# Designing a minibinder against pyrimidine dimer DNA glycosylase

A methionine on a helix of pyrimidine dimer DNA glycosylase lies amid the aromatic side chains of an 81-residue helical minibinder, with charged target residues nearby. All structures here are computed, and every outcome is judged from those models rather than measured.

Target sequence: MRMWLVPPSHMCRKHLLGEHVELHMLLGTLKKGKSITGFLSGGLIDPCRMYKRHGELVREMERRGYAHNSPLTEEECTEALRDYDCSTAHIDINANALELRRRCRECARLIPPEAVQS

Starting binder: NARVRRAARRLLADLFRYFREKYGVSSAEAIIEVMSSFSNEEWEEFEDMFWSLAGGESPDVLPLFFELFLRELERSEEENQ

Modelled complex:
Amino acid sequence: MRMWLVPPSHMCRKHLLGEHVELHMLLGTLKKGKSITGFLSGGLIDPCRMYKRHGELVREMERRGYAHNSPLTEEECTEALRDYDCSTAHIDINANALELRRRCRECARLIPPEAVQS
Amino acid sequence: NARVRRAARRLLADLFRYFREKYGVSSAEAIIEVMSSFSNEEWEEFEDMFWSLAGGESPDVLPLFFELFLRELERSEEENQ
């Protein structure tokens, strides 16, 4: 599971849909009480941003005309995270933008060079 | 480490089998598209299946599993010339 946190409009279809799916998997992992330590230690997730990020991805999916049928509620996310310490995660968004440009030619076309400074 | 990689690849193969058998799709791109359109009921059914396959695996397997899936998703881009 990996949260890019790059502007959704800068992500190709595959990475946009991928992060959307992986946020649902993150919620399911938390509901099942499974360990997320490996994702946290890798700087891959910030669970307290899950609800807001899901909304950002869905908004871009709607702008592109992509189907989506699994709304999240803020209450559902808050309950899944009630014992989670939000100060324990850190995501380097600029590093993620650079990594997306390196691994994906389509994302490299969508992410302007000046965006990797923000 | 080799044991974790093998377990992650097995889980990935099981995921692909599930989607092939239930949804008739066989690529990571098609899998992502099906999952992106899941209803909440379809998410519950899928999660029951997924954790029946993955629930006994060590915590190190899941991060590698997701990275391997992401690599499969990205492979179609390299072939799109």
């Amino acid at each position: 599971m990996r949260m890019w946190l790059v502007p959704p409009s800068h992500m190709c279809r595959k990475h946009l849909l991928g992060e959307h799916v992986e946020l649902h998997m993150l919620l399911g992992t938390l509901k099942k009480g499974k360990s997320i330590t490996g994702f946290l230690s890798g700087g891959l997730i910030d669970p307290c941003r899950m609800y807001k990020r899901h909304g950002e991805l869905v908004r871009e999916m709607e702008r592109r005309g992509y189907a989506h049928n699994s709304p999240l509620t803020e209450e559902e996310c808050t309950e899944a995270l009630r014992d989670y310490d939000c100060s324990t995660a850190h995501i380097d968004i600029n590093a993620n933008a650079l990594e997306l440009r390196r691994r994906c030619r389509e994302c490299a076309r969508l992410i302007p060079p000046e965006a990797v400074q923000s | 480490n080799a044991r974790v990689r093998r377990a992650a690849r097995r889980l990935l193969a099981d995921l692909f089998r599930y989607f092939r058998e239930k949804y008739g799709v066989s690529s990571a791109e098609a899998i992502i598209e099906v999952m992106s359109s899941f209803s909440n009921e379809e998410w519950e059914e899928f999660e029951d299946m997924f954790w029946s396959l993955a629930g006994g695996e060590s915590p190190d397997v899941l991060p590698l599993f997701f990275e391997l899936f992401l690599r499969e998703l990205e492979r179609s881009e390299e072939e799109n010339q």

That methionine is the target's M25. Substitutions are always in the binder, and each mutant is built from and compared with the incumbent, the best design so far.

## E33Y and F50V

Problem: What do E33Y in helix 2 and F50V in helix 3 do together?

Solution: The predicted effect is negative. E33 forms a salt bridge with target R13, which Y33 only grazes. V50 still meets target M25, but is smaller than phenylalanine. Either substitution could be responsible.

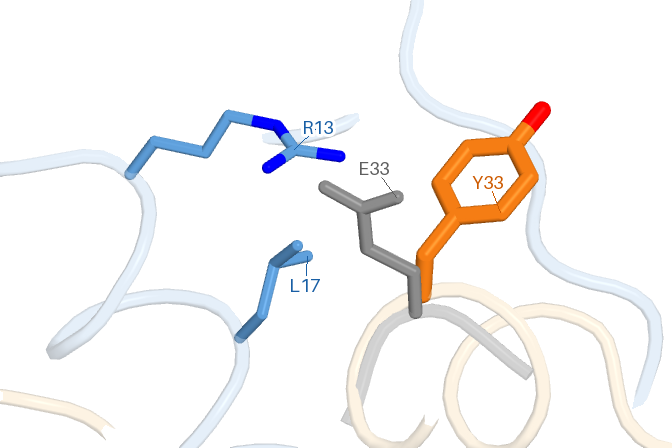
E33Y beside target R13 and L17, with the old side chain gray, the new one orange and target residues blue. In every panel, a dashed line is a polar contact in that particular model; some don't hold up in repeat predictions, and the text doesn't count them.

## L62V and E74N

Problem: How does helix 4 take L62V with E74N?

Solution: The pair has a strongly negative predicted effect. Position 62 keeps touching target F39. E74 hydrogen-bonds to target H15 and forms a salt bridge with target R103, whereas N74 only bonds to R103's backbone. Binder E77 gains a salt bridge with target K14. Losing the charge at 74 is a plausible cause, though L62V may contribute.

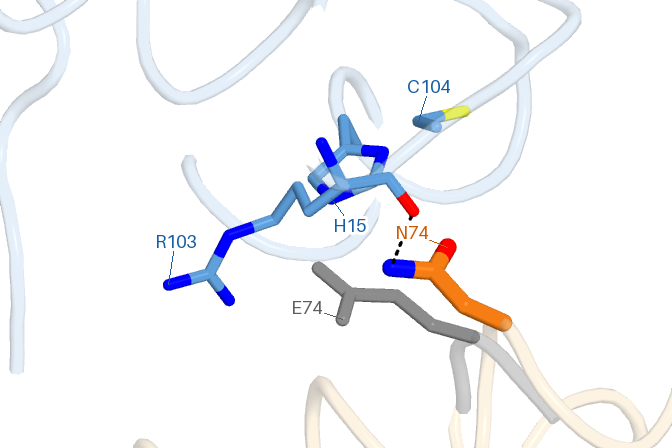
E74N with target H15, R103 and C104.

## I32L and F38K

Problem: What follows from I32L in helix 2 and F38K in the next loop?

Solution: Their predicted effect is negative. I32 rests against target L17, G18 and V21, while the differently branched L32 keeps L17 but shifts toward K14. Position 38 retains its backbone hydrogen bond to target S70. A poorer fit at 32 is possible, but is not separated from F38K.

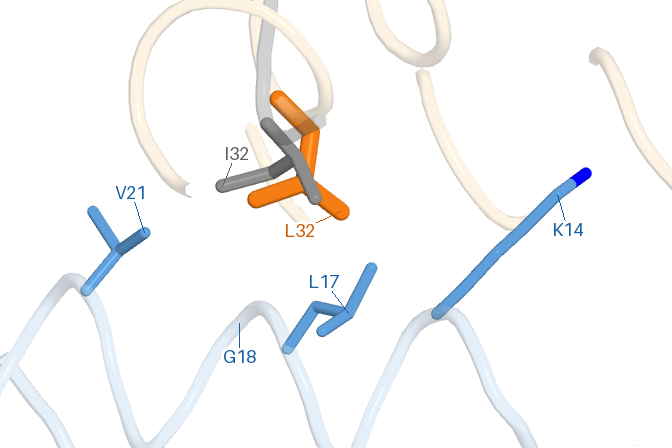
I32L with target K14, L17, G18 and V21.

## E74Y and E77L

Problem: How do E74Y and E77L fare at the end of helix 4?

Solution: The effect is predicted to be negative. Y74 lies against target H15 and hydrogen-bonds to target E22, but loses the R103 salt bridge. L77 removes a like-charge encounter with target E106 and touches target K14 and H15. Binder W43 also loses its hydrogen bond to target S70. The gains apparently fall short of the losses.

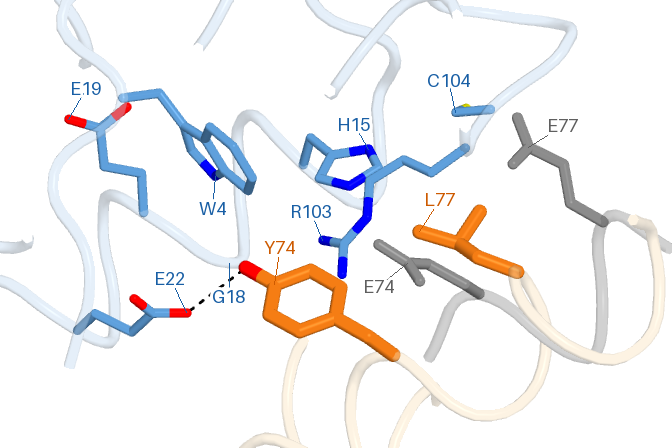
E74Y and E77L near target H15, E22 and R103.

## F50Y and L70R

Problem: What happens with F50Y in helix 3 and L70R in helix 4?

Solution: The predicted effect is positive, and this mutant becomes the incumbent. Y50 preserves the aromatic contact with target M25. L70 scarcely reaches the target, but R70 forms a salt bridge with its E22 and lies against its R2. That bridge may outweigh the nearby positive charges of target R2 and R103, although neither substitution is tested alone.

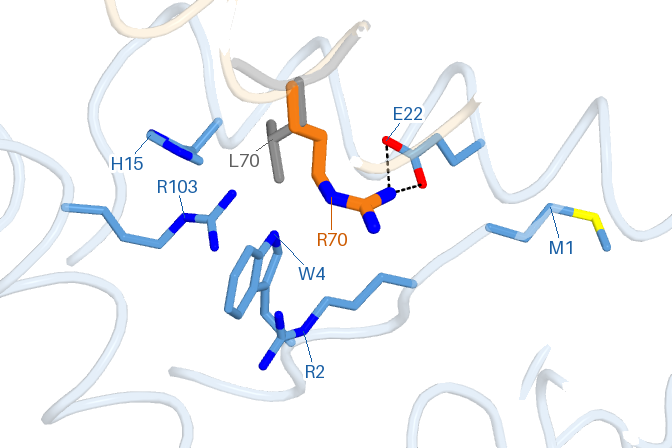
L70R among target R2, E22 and R103.

## S39T

Problem: Does S39T, in the loop before helix 3, matter?

Solution: The predicted effect is neutral, so the incumbent stays. Both residues merely brush target N69 and S70, and the added methyl group seems to find nothing to fill.

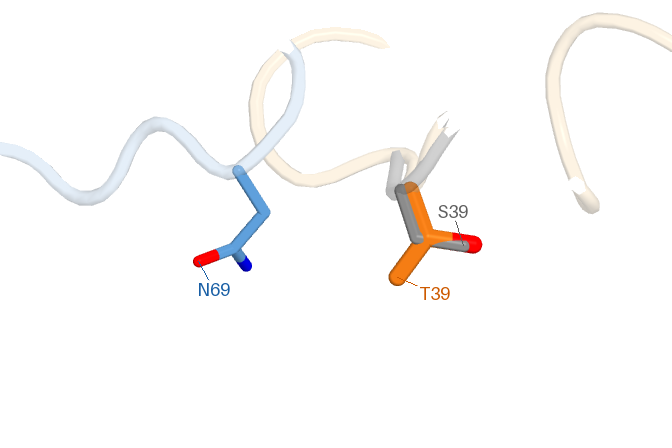
S39T beside target N69.

## N40H and R70H

Problem: What about N40H in helix 3 with R70H in helix 4?

Solution: Together they have a negligible predicted effect. Position 40 goes from faint contact with the target's N69–P71 loop to nothing steady. H70 replaces the salt bridge to target E22 with a hydrogen bond and packing, and avoids the like-charge encounters. This suggests that engaging E22 need not require arginine.

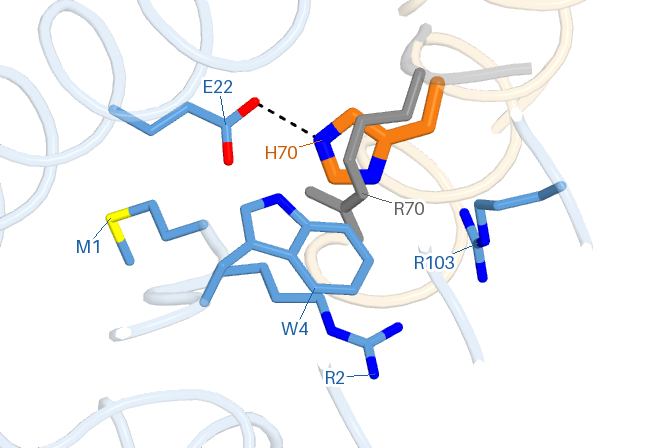
R70H with target R2, E22 and R103.

## F46D and E67D

Problem: How does the binder respond to F46D in helix 3 and E67D in helix 4?

Solution: The predicted effect is large and negative. The binder adopts a different pose, in which D46 pairs with target K14, whereas F46 covers target M25. The shorter D67 loses the salt bridge to target R103. A charge probably suits the greasy M25 patch poorly, but both substitutions may drive the move.

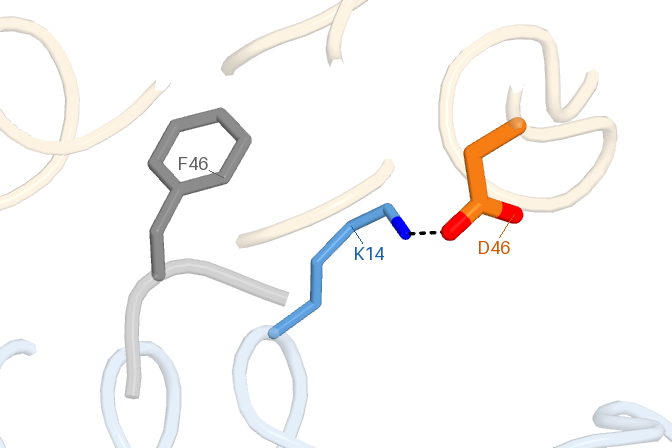
F46D and target K14, with the old binder laid onto the new pose.

## W51E

Problem: What does W51E do in helix 3?

Solution: Its predicted effect is neutral. W51 lies across target T29, K32 and K34. E51 gives up T29, keeps K32 and forms a salt bridge with K34, while binder D48 pairs with target K32. Charge pairing seems to offset the lost ring.

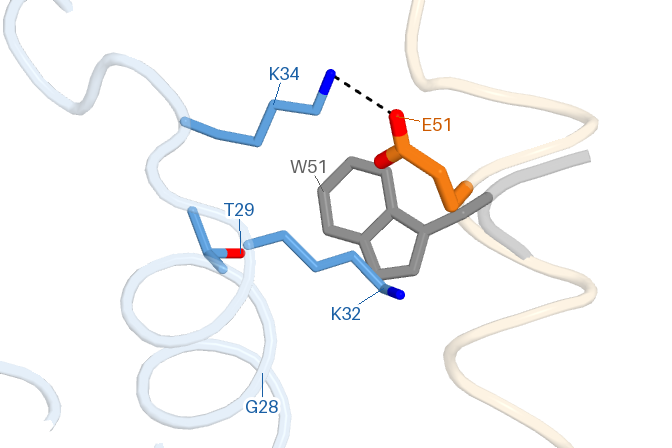
W51E with target T29, K32 and K34.

## E29W

Problem: Does E29W in helix 2 make a difference?

Solution: No appreciable effect is predicted. E29 touches target K14, and W29 extends to R13 as well. Extra bulk against these flexible side chains apparently adds little.

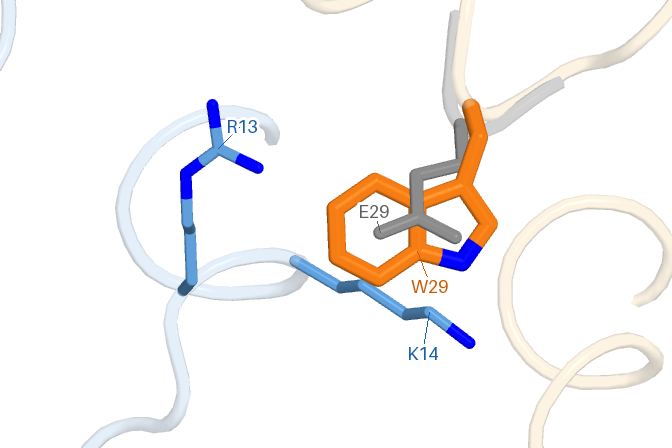
E29W beside target R13 and K14.

## S36H

Problem: What comes of S36H in helix 2?

Solution: The predicted effect is again neutral. S36 only skims the target, while H36 leans on its L17 and hydrogen-bonds to the backbone of its A67. The contacts do not explain why this brings no gain.

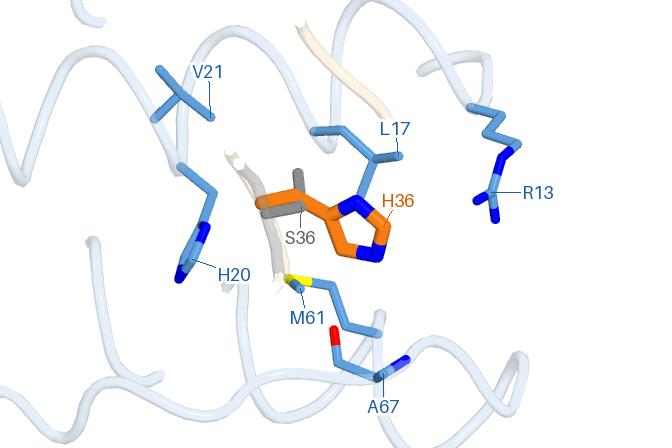
S36H near target L17, H20, V21 and A67.

## E33N

Problem: How does E33N fare in helix 2?

Solution: It is neutral in predicted effect. The salt bridge to target R13 becomes a hydrogen bond, so an uncharged polar partner appears sufficient.

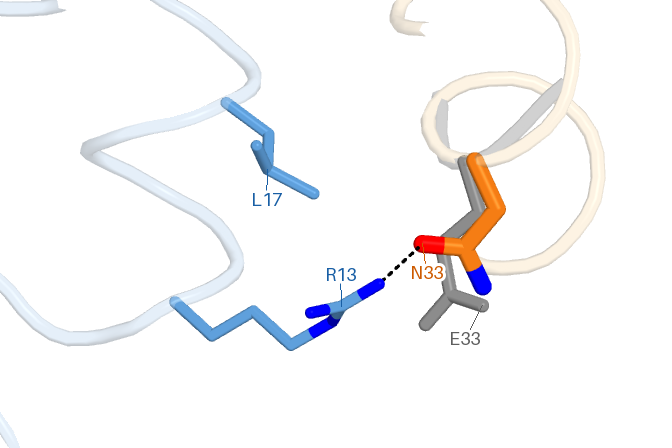
E33N with target R13 and L17.

## F66P

Problem: What does F66P do in helix 4?

Solution: A strongly negative effect is predicted. F66 spans target M1, E22, M25 and F39, while P66 reaches only M1. Binder W43 also loses its bond to target S70. The missing ring probably leaves a gap, and proline may distort the helix too.

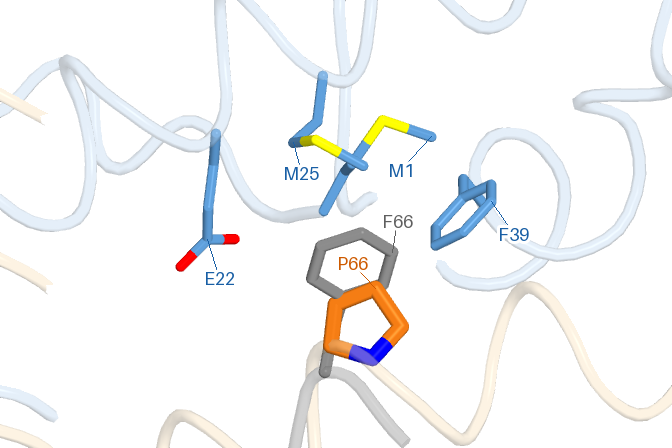
F66P among target M1, E22, M25 and F39.

## F66L and E74R

Problem: What results from F66L with E74R, both in helix 4?

Solution: The predicted effect is sharply negative. L66 keeps target M1 and F39 but misses E22 and M25. R74 loses the hold on target H15 and faces target R103 with a like charge, and binder E67 loses its bridge to R103 as well. Reduced packing and charge repulsion could both contribute.

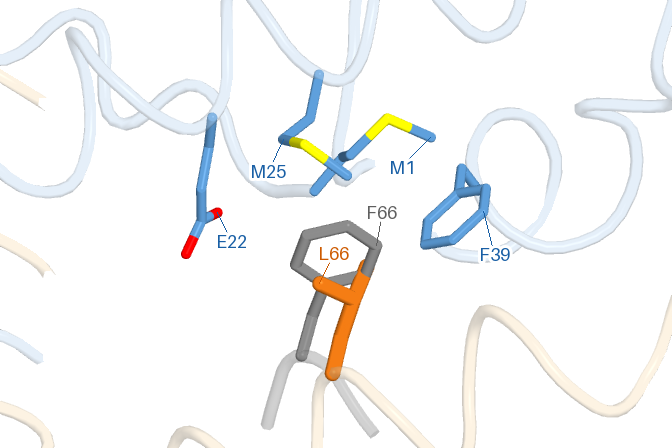
F66L among target M1, E22, M25 and F39.

## E47I

Problem: What is the effect of E47I in helix 3?

Solution: The predicted effect is positive, making this mutant the incumbent. E47 hardly meets target H24 and G28, whereas I47 nestles against target M25, G28 and K32. Binder N40 now touches target S70 and bonds to the P71 backbone, and binder D48 pairs with target K32, though W43 loses its bond to S70. Isoleucine probably helps by extending the nonpolar cover around M25, where glycine leaves room.

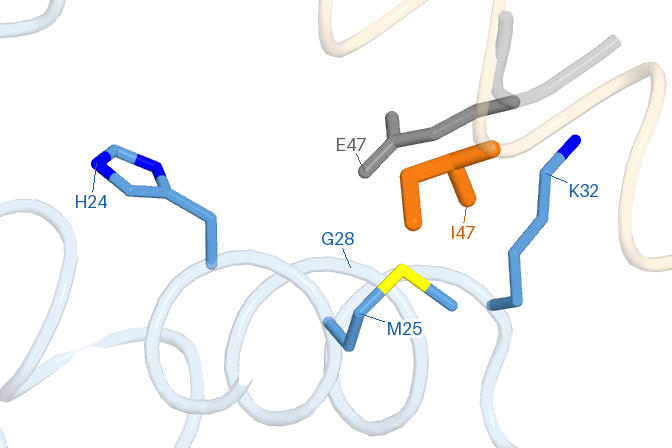
E47I with target H24, M25, G28 and K32.

## W51D

Problem: How does W51D fare in helix 3?

Solution: The predicted effect is negligible, and the incumbent stands. Like glutamate, D51 drops target T29, keeps K32 and forms a salt bridge with K34, apparently an even trade.

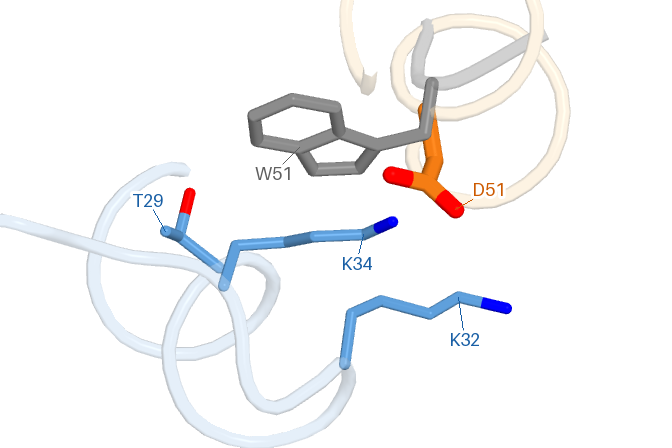
W51D with target T29, K32 and K34.

## What the target wants from a binder

The best design carries E47I, F50Y and L70R. It is predicted to bind better than the start, with a confidently modelled interface.

Final binder: NARVRRAARRLLADLFRYFREKYGVSSAEAIIEVMSSFSNEEWEEFIDMYWSLAGGESPDVLPLFFELFRRELERSEEENQ

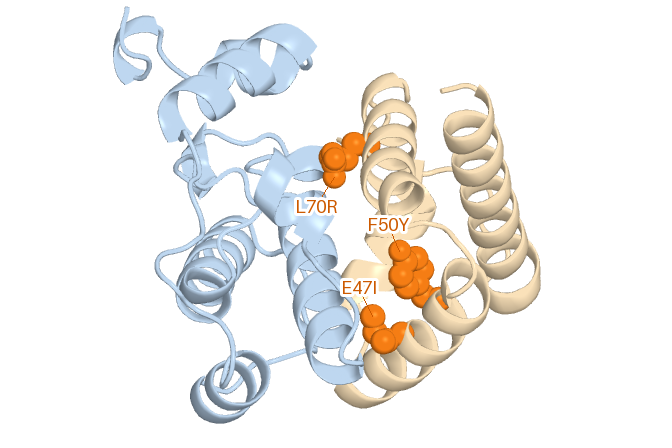
The final complex, target pale blue and binder pale orange, with side chains that differ from the start as orange spheres.

The predictions favor nonpolar and aromatic cover over target M25, supplied by binder W43, F46, I47, Y50 and F66. Position 66 appears to need a large ring that also reaches target M1, E22 and F39. Binder I32 covers target L17 and V21, and is worth keeping.

Around this core, the models favor acids at binder positions 67 and 74, facing target R103, and a partner for target E22 at 70, either arginine or histidine. Every mutant replacing E74 fares worse, though each carries another substitution. Binder position 33 accepts glutamate or asparagine opposite target R13, and 51 accepts tryptophan or an acid opposite target K34. The larger side chains tried at 29, 36 and 39 bring no predicted gain.

The predictions argue against proline at binder position 66 and, on evidence from paired substitutions, against smaller side chains at 50 or 66, a charge at 46, and a positive charge at 74.